# Fitting a helical minibinder to a dehydrogenase NAD-binding domain

How does a small protein cover a greasy surface while accommodating the charges around it? The target here is an aspartate/homoserine dehydrogenase NAD-binding domain-containing protein from Gammaproteobacteria. Its site combines a largely hydrophobic helix with aliphatic side chains on nearby strands, bordered by acidic and basic residues. The starting binder has 84 residues and three helices.

Target sequence: MADDTVNGDIRVALVGLGEIGELFAEMLLEQTQVKNAPVKIVAVADRHLDSPIALGFAQNNIPVFEDALDLVDLGDKVDIIFNLTENPSVDVSMNLRLMKNKNRHTVIVPVMVAKLLQVFFAD

Starting binder: NELEEKAEKVKEKVRNFKEIPKSDIETIKQLKKDVKELYKILKKELDELREHEHIKKFVDFLMENAEENFEKRQKEFEEVLKQN

The two are predicted to dock like this:
Amino acid sequence: MADDTVNGDIRVALVGLGEIGELFAEMLLEQTQVKNAPVKIVAVADRHLDSPIALGFAQNNIPVFEDALDLVDLGDKVDIIFNLTENPSVDVSMNLRLMKNKNRHTVIVPVMVAKLLQVFFAD
Amino acid sequence: NELEEKAEKVKEKVRNFKEIPKSDIETIKQLKKDVKELYKILKKELDELREHEHIKKFVDFLMENAEENFEKRQKEFEEVLKQN
């Protein structure tokens, strides 16, 4: 089966689907529709797999994992991961896992940068 | 972390900007300054991220949208301060 991911699209993963994660995902999807951004959400992680937003991702054939490290373990199929959990220890654990996996491709956007983005994308 | 707390406070003030009395010039001036400071930090962080060639187009997309929002916000603050 051919992969629905377009080679030119940047493959994004999100960690944390709480209020901040939900708003960020909605912002990203709206911006891709309006401005034709070359991105696709390919996986998400959240501890609450049965929340409405997690179920929504699953219904759209986007894998939902309980553990952020499961996203890292997807390897170079993921270009960039945003930490939206408000927990900087998740940044540390994901970066350590990248090193363990010898993954030099996937970029982790730390929670600090995600919070800065929220200041300018919240509307 | 001090920066993260500042970003959160500024985000809430921007979100609730209409609730700030237009006569409260010092609060609005401080908010304008804080937004500009955070924008400079964000731009620096995004410049570093764009060194990764495989995500550069996405980072450029983020930079363009953040700049547009920043300029819109700065203009909004300037209009209120002008009419004080």
């Amino acid at each position: 089966m051919a992969d629905d991911t377009v080679n030119g699209d940047i493959r994004v993963a999100l960690v944390g689907l709480g209020e901040i994660g939900e708003l960020f995902a909605e912002m990203l999807l709206e911006q891709t529709q309006v401005k034709n951004a070359p991105v696709k959400i390919v996986a998400v992680a959240d501890r609450h797999l049965d929340s409405p937003i997690a179920l929504g991702f699953a219904q759209n054939n986007i894998p939902v994992f309980e553990d952020a490290l499961d996203l890292v373990d997807l390897g170079d199929k993921v270009d960039i991961i945003f930490n939206l959990t408000e927990n900087p220890s998740v940044d540390v654990s994901m970066n350590l896992r990248l090193m363990k996996n010898k993954n030099r491709h996937t970029v982790i956007v730390p929670v600090m940068v995600a919070k800065l983005l929220q200041v300018f994308f919240a509307d | 972390n001090e920066l993260e707390e500042k970003a959160e406070k500024v985000k809430e003030k921007v979100r609730n900007f209409k609730e700030i009395p237009k006569s409260d010039i010092e609060t609005i001036k401080q908010l304008k300054k804080d937004v500009k400071e955070l924008y400079k930090i964000l731009k620096k962080e995004l410049d570093e991220l764009r060194e990764h060639e495989h995500i550069k187009k996405f980072v450029d997309f983020l930079m363009e949208n953040a700049e547009e929002n920043f300029e819109k916000r700065q203009k909004e603050f300037e209009e209120v301060l002008k009419q004080n």

Nothing here is measured: the structures are predicted, and each change in binding reflects how a model judges that variant's interface. Each variant is built on the working design, the best so far, and compared with it.

## The target's C-terminal helix, strands and polar rim

The first variant combines Lys11Tyr and Phe58Leu. Lys11, on binder helix 1, rests against target Gln118 and Val119. Phe58, on binder helix 3, sits among target Ile10, Val12, Leu28, Val39, Ile80 and Phe82.

By the model, this variant is more likely to bind, and it becomes the working design. Tyr11 keeps the lysine's partners, reaches target Ala122 and hydrogen-bonds to target Glu19, while Leu58 gives up target Val12 and Leu28. Binder Arg73 gains a hydrogen bond to the Ala122 backbone, and binder Leu38 leaves Val119. The broad tyrosine ring may cover the helix end better, although neither replacement is tested alone.

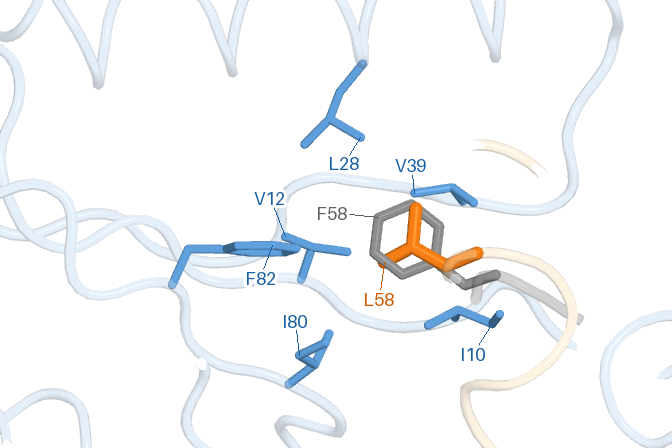
Phe58Leu, with the old side chain in gray, the new in orange, and target Ile10, Val12, Leu28, Val39, Ile80 and Phe82 in blue. In every panel, a dashed line is a polar contact in that particular model; only those that persist from model to model count as bonds in the text.

Next come Glu4Gln and Asn65Gln. On helix 1, binder Glu4 touches target Met112 and forms a salt bridge with target Lys115. On helix 3, binder Asn65 lies against target Phe121.

The predicted likelihood of binding hardly moves, so neither is kept. Gln4 still touches Lys115 but loses the salt bridge and Met112, while Gln65 adds a hydrogen bond to target Lys35. The loss and gain may offset each other.

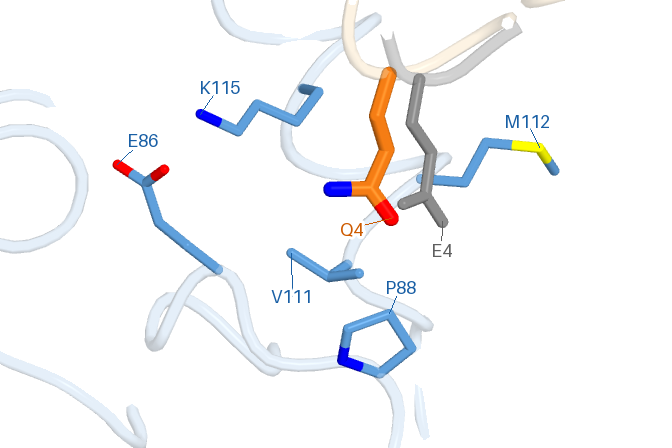
Glu4Gln near target Glu86, Met112 and Lys115.

Ile41Met changes a helix 2 residue that grazes target Leu116. Its companion, His54Tyr, changes a binder loop residue that contacts target Asp79 and His105 and hydrogen-bonds to the His105 backbone.

The model finds binding about equally likely, and the working design stands. Both new side chains reproduce the old contacts, which suggests that either ring can serve at position 54.

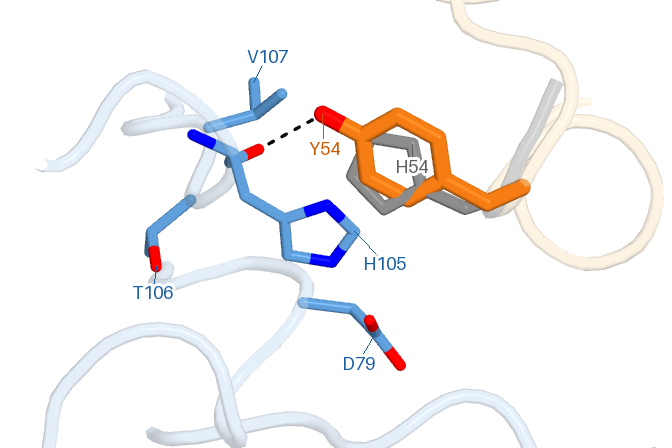
His54Tyr beside target Asp79, His105 and Val107.

Tyr11Thr is paired with Lys57His. Binder Tyr11 spans target Glu19, Gln118, Val119 and Ala122, whereas Lys57, on binder helix 3, only brushes target Ile10 and Pro38.

This variant is less likely to bind, by the model, and is dropped. His57 remains as peripheral as the lysine, but Thr11 loses the Glu19 hydrogen bond and scarcely reaches the target helix. Binder Arg73 loses its backbone bond, and binder Leu38 leaves target Phe120. Shortening position 11 is the likelier cause.

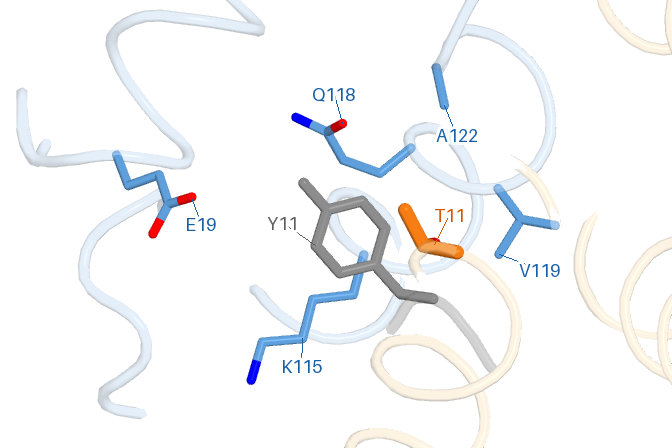
Tyr11Thr with target Glu19, Gln118, Val119 and Ala122.

Leu62Gln and Ala66Pro both fall in binder helix 3. Leu62 nestles among target Met27, Phe82, Leu117 and Phe121, and Ala66 lightly touches target Phe120 and Phe121.

Binding becomes far less likely in the prediction, and the pair is discarded. The model cannot place the binder reliably, so no new contacts can be read. Either replacement could be responsible: glutamine brings an amide into an oily patch, and proline lacks the backbone NH that a helix uses for hydrogen bonding.

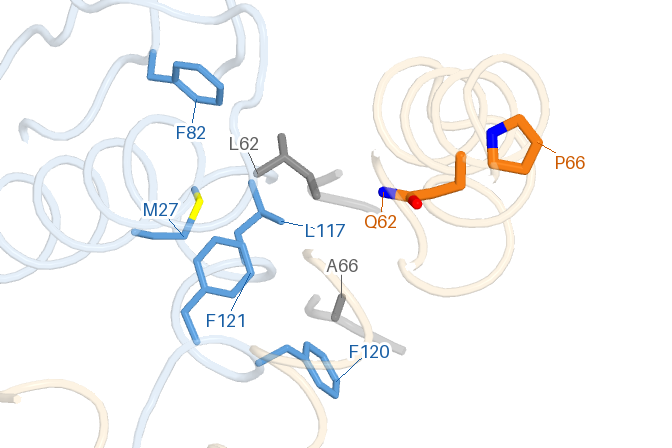
Leu62Gln and Ala66Pro laid onto the working design's pose, with target Met27, Phe82, Leu117, Phe120 and Phe121.

Asn1Ser alters the binder's first residue, which has no lasting target contact. Alongside it, Arg15Lys alters a helix 1 residue that forms a salt bridge with target Glu19.

The model sees little difference, and neither is carried forward. Ser1 also has no settled partner, and Lys15 preserves the salt bridge, as one might expect from an exchange that conserves charge.

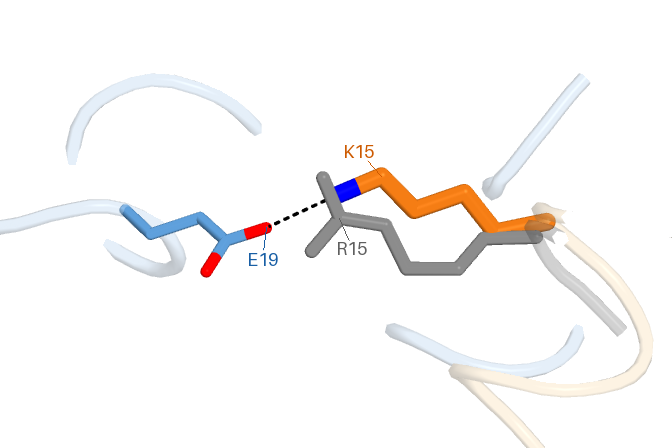
Arg15Lys opposite target Glu19.

## Around target Phe120 and Lys115

Arg15Tyr replaces the same partner of target Glu19, this time together with Phe70Met on helix 3. Binder Phe70 leans on target Phe120.

Predicted binding is about as likely as before, leaving the working design unchanged. Met70 maintains the Phe120 contact, while Tyr15 makes no persistent contact. The salt bridge therefore looks dispensable, and a flexible hydrophobic chain seems able to stand in for the ring at position 70.

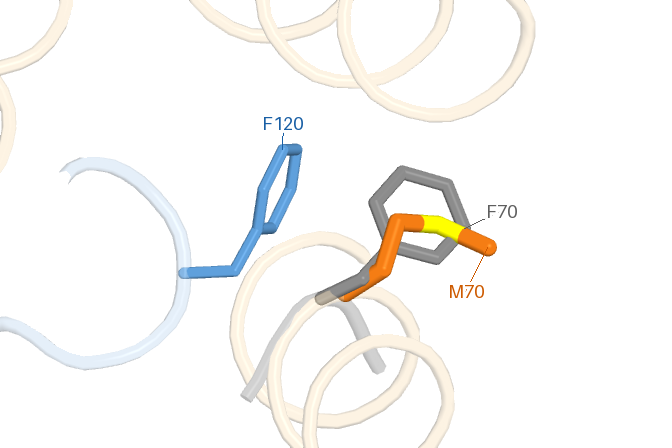
Phe70Met next to target Phe120.

Another variant joins Leu3Val with Leu42Trp. Leu3, on binder helix 1, touches target Met112. Leu42, on binder helix 2, lies against target Leu116, Leu117 and Phe120.

By the model, it is far less likely to bind, and it is set aside. Val3 keeps Met112 and adds Leu116, and Trp42 retains the leucine's partners. However, binder Val35 and Leu38 come off Phe120, and binder Glu4 loses its salt bridge. The bulky indole probably props the surfaces apart, showing why a residue's neighbors also need inspection.

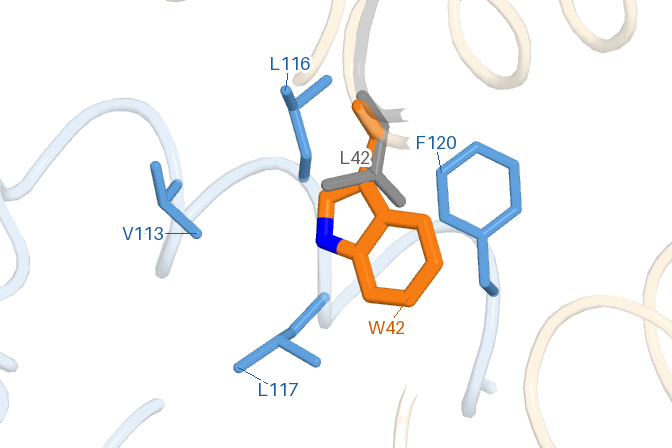
Leu42Trp against target Val113, Leu116, Leu117 and Phe120.

His52Lys and Arg73His involve the binder's loop and helix 3, respectively. His52 rests on target Val107, and Arg73 hydrogen-bonds to the backbone of target Ala122.

The modelled chance of binding is essentially unchanged, and neither is adopted. Lys52 still meets Val107, plausibly through its hydrocarbon stem. His73 loses the hydrogen bond and only skims target Val119, so that bond appears to contribute little.

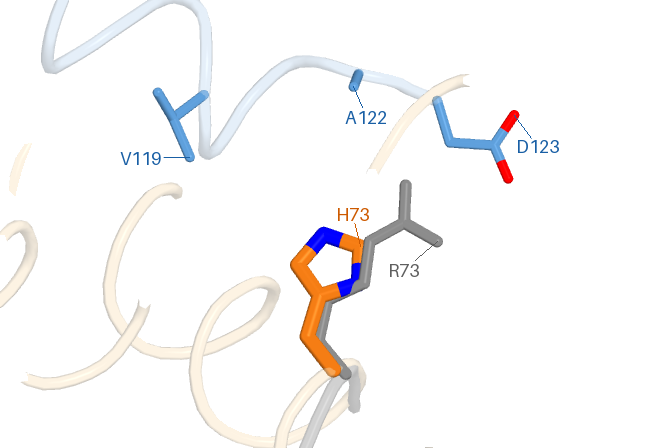
Arg73His near target Val119, Ala122 and Asp123.

On helix 1, Glu8Leu accompanies Val10Trp. Binder Glu8 forms a salt bridge with target Lys115 but also lies near the like charge of target Glu86. Binder Val10 just reaches target Val119.

The model makes this variant much less likely to bind, so the working design stays. Trp10 settles on Val119, but Leu8 hardly touches Lys115. Binder Ala7 also loses Lys115, and binder Tyr11 and Arg73 lose their contacts with target Ala122. The missing salt bridge, the added bulk or both may unseat helix 1.

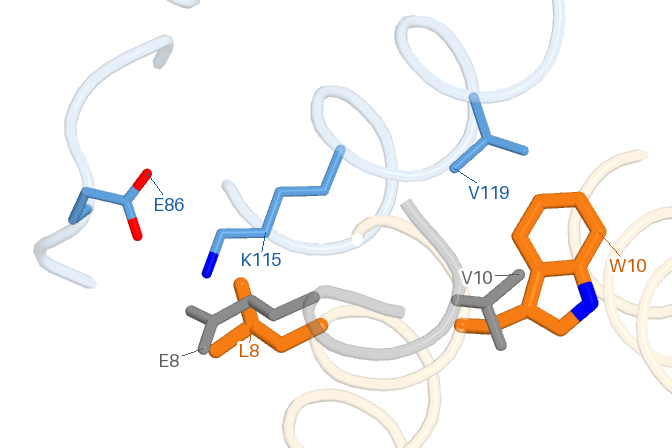
Glu8Leu and Val10Trp with target Glu86, Lys115 and Val119.

Glu8Gln revisits that partner of target Lys115, now with Leu62Ile. Binder Leu62 contacts target Met27, Phe82, Leu117 and Phe121.

This pair comes out roughly level in the prediction and is not retained. Gln8 hydrogen-bonds to Lys115, binder Glu4 loses its salt bridge, and Ile62 keeps only the phenylalanines. Position 8 apparently can do without a charge, and position 62 seems to tolerate a different hydrophobic shape.

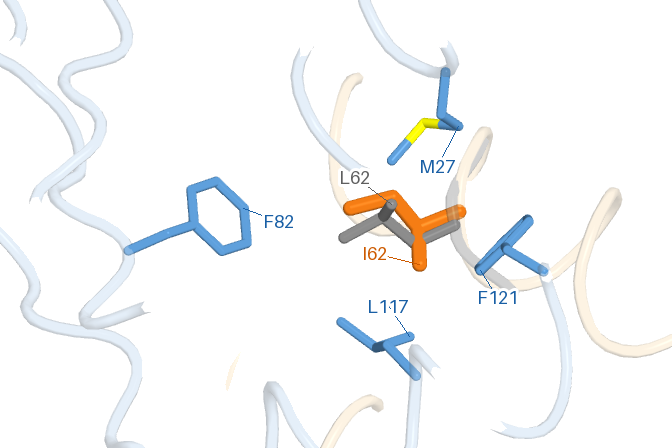
Leu62Ile among target Met27, Phe82, Leu117 and Phe121.

## Along the flanks of the hydrophobic surface

Leu49Ile comes with Asn69Val. Leu49, on binder helix 2, is in glancing contact with target Val107 and Val109. Asn69, on binder helix 3, touches target Phe120 and hydrogen-bonds to the target backbone there and at Ala122.

Binding is about equally likely by the model, and both are left behind. Ile49 fits against target Val109 and Val113. Val69 retains Phe120 without the hydrogen bonds, and binder Leu62 and Asn65 lose target Phe121. Closer packing at position 49 may compensate, or the lost contacts may be minor.

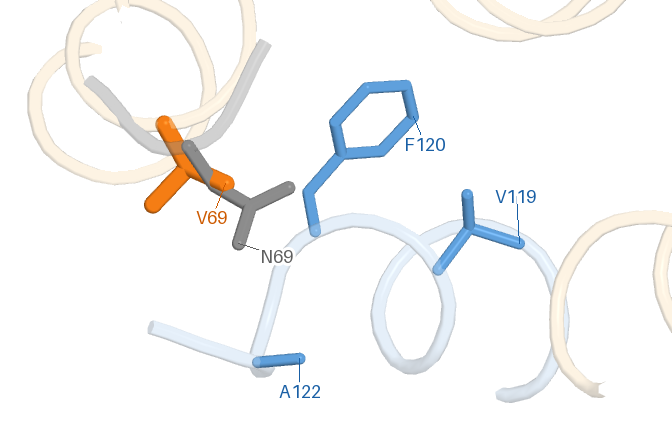
Asn69Val beside target Val119, Phe120 and Ala122.

Leu3Thr and Glu45Lys both replace neighbors of target Met112. Glu45, on binder helix 2, also touches target Val113.

The prediction barely shifts, and the working design is retained. Thr3 contacts target Met112 and Leu116, Lys45 keeps the glutamate's partners, and binder Glu4 loses its salt bridge. Tolerance of a charge reversal suggests that position 45 meets the target mainly through its nonpolar stem.

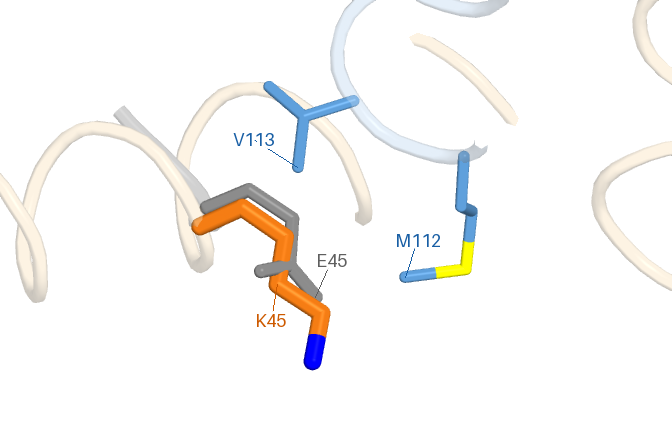
Glu45Lys alongside target Met112 and Val113.

Glu45Val changes that neighbor of target Met112 and Val113 again, together with Phe61Val. On binder helix 3, Phe61 covers target Gln31, Ala37 and Pro38.

No clear change in the likelihood of binding is predicted, so neither is kept. Val45 retains only Val113, and Val61 only Gln31. Binder Asn65 moves from target Phe121 to Gln31, while binder Glu68 and Lys72 form salt bridges with target Lys35 and Asp123, respectively. These may make up for the reduced packing.

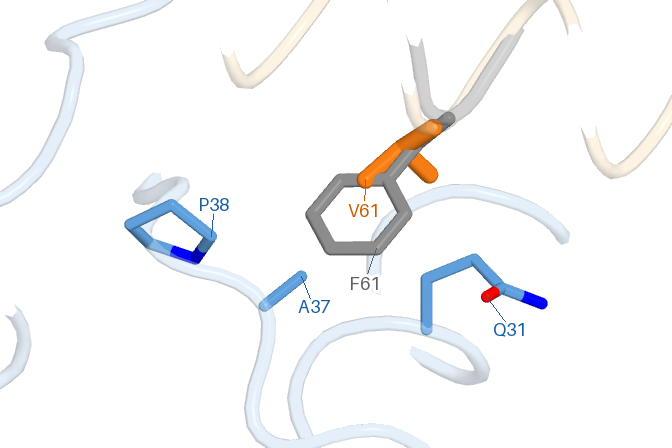
Phe61Val near target Gln31, Ala37 and Pro38.

Leu49Glu is combined with Lys57Gln. Binder Leu49 brushes target Val107 and Val109, and binder Lys57 grazes target Ile10 and Pro38.

The variant is far less likely to bind, by the model, and goes no further. No trustworthy bound arrangement emerges, so contacts cannot explain the drop. A carboxylate beside valines may be costly to shield from water. Both replacements also make the binder more negative, which may be unfavorable against a target that is acidic overall.

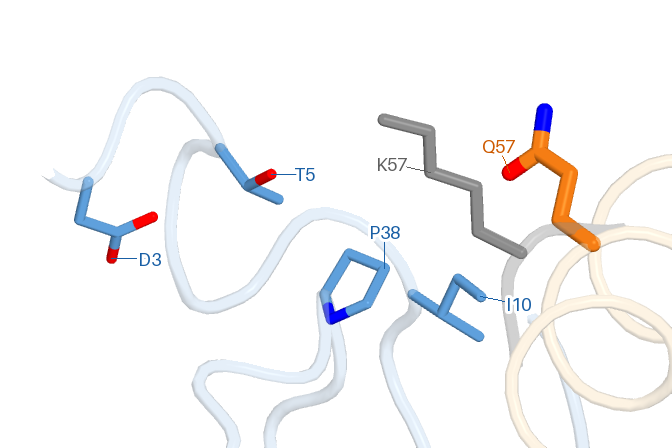
Lys57Gln with target Asp3, Thr5, Ile10 and Pro38.

Leu42Val and Asn69His both adjoin target Phe120. Binder Leu42 also touches target Leu116 and Leu117, while binder Asn69 bonds to the target backbone at Phe120 and Ala122.

The model puts this variant on a par with the working design, which stays in place. Val42 keeps the leucine's partners, His69 touches Phe120 without the hydrogen bonds, and binder Leu62 loses Leu117. Position 42 seems to accept a smaller hydrophobic residue more readily than a much larger one.

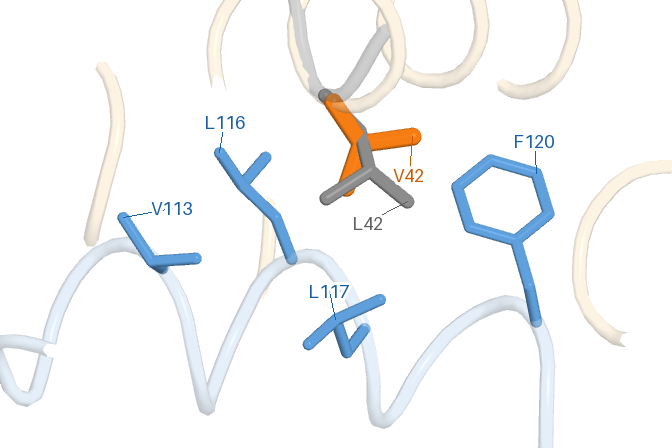
Leu42Val facing target Leu116, Leu117 and Phe120.

Glu8Asp is paired with Asp47Lys. Binder Glu8 forms its salt bridge with target Lys115 near target Glu86. Asp47, on binder helix 2, has no consistent target contact.

Binding is more likely, by the model, and both replacements enter the working design. Asp8 keeps the salt bridge and remains near Glu86, and Lys47 finds no steady partner, so the contacts do not explain the gain. The shorter acid might sit better, or the added positive charge might suit the acidic target.

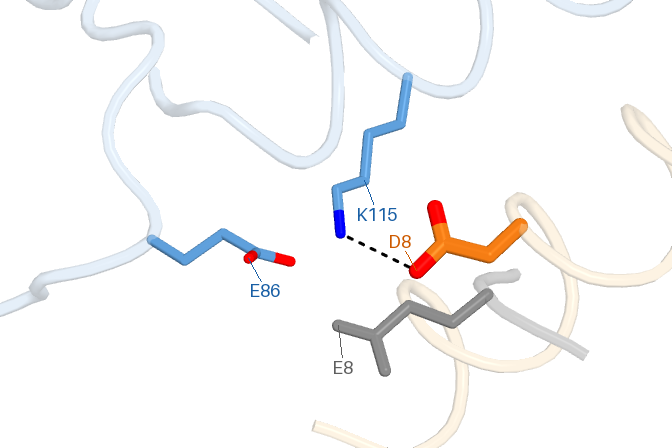
Glu8Asp near target Glu86 and Lys115.

## The whole interface

The best design overall carries Glu8Asp, Lys11Tyr, Asp47Lys and Phe58Leu. The model places it confidently and finds it more likely to bind than the starting binder.

Final binder: NELEEKADKVYEKVRNFKEIPKSDIETIKQLKKDVKELYKILKKELKELREHEHIKKLVDFLMENAEENFEKRQKEFEEVLKQN

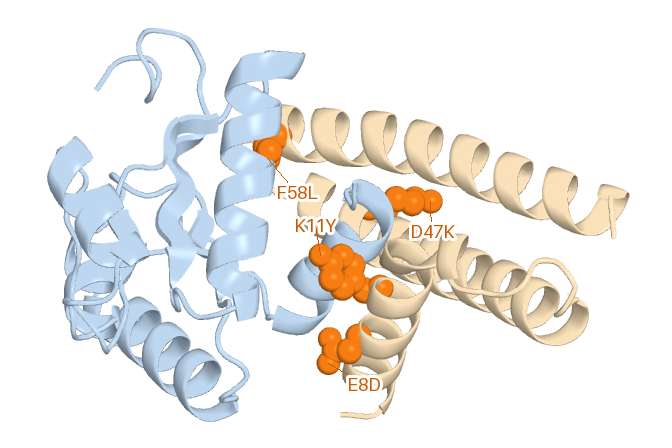
The final complex, with the target in pale blue, the binder in pale orange and the side chains that differ from the start as orange spheres.

The predictions favor a hydrophobic center with well-matched side chain sizes. Binder Leu42 and Leu62 together cover target Leu116, Leu117, Phe120 and Phe121, while binder Val35, Leu38, Tyr39 and Phe70 gather around Phe120. Binder Leu49, Ile55 and Leu58 extend this cover over the target strands. Other aliphatic residues are tolerated: valine at position 42, and isoleucine at 49 or 62.

At the rim, the favored designs have tyrosine at binder position 11, covering target Gln118, Val119 and Ala122, although its hydrogen bond to target Glu19 is not among the final contacts. Binder positions 4 and 8 suit acids or amides facing target Lys115. The polar bonds from binder positions 15, 69 and 73 each appear expendable.

The predictions argue against tryptophan at binder position 10 or 42, leucine at 8, a short side chain at 11, a polar residue at 62, proline at 66, and a shift toward negative charge at 49 and 57. Each caution comes from paired replacements, so it marks a suspect whose individual effect remains untested.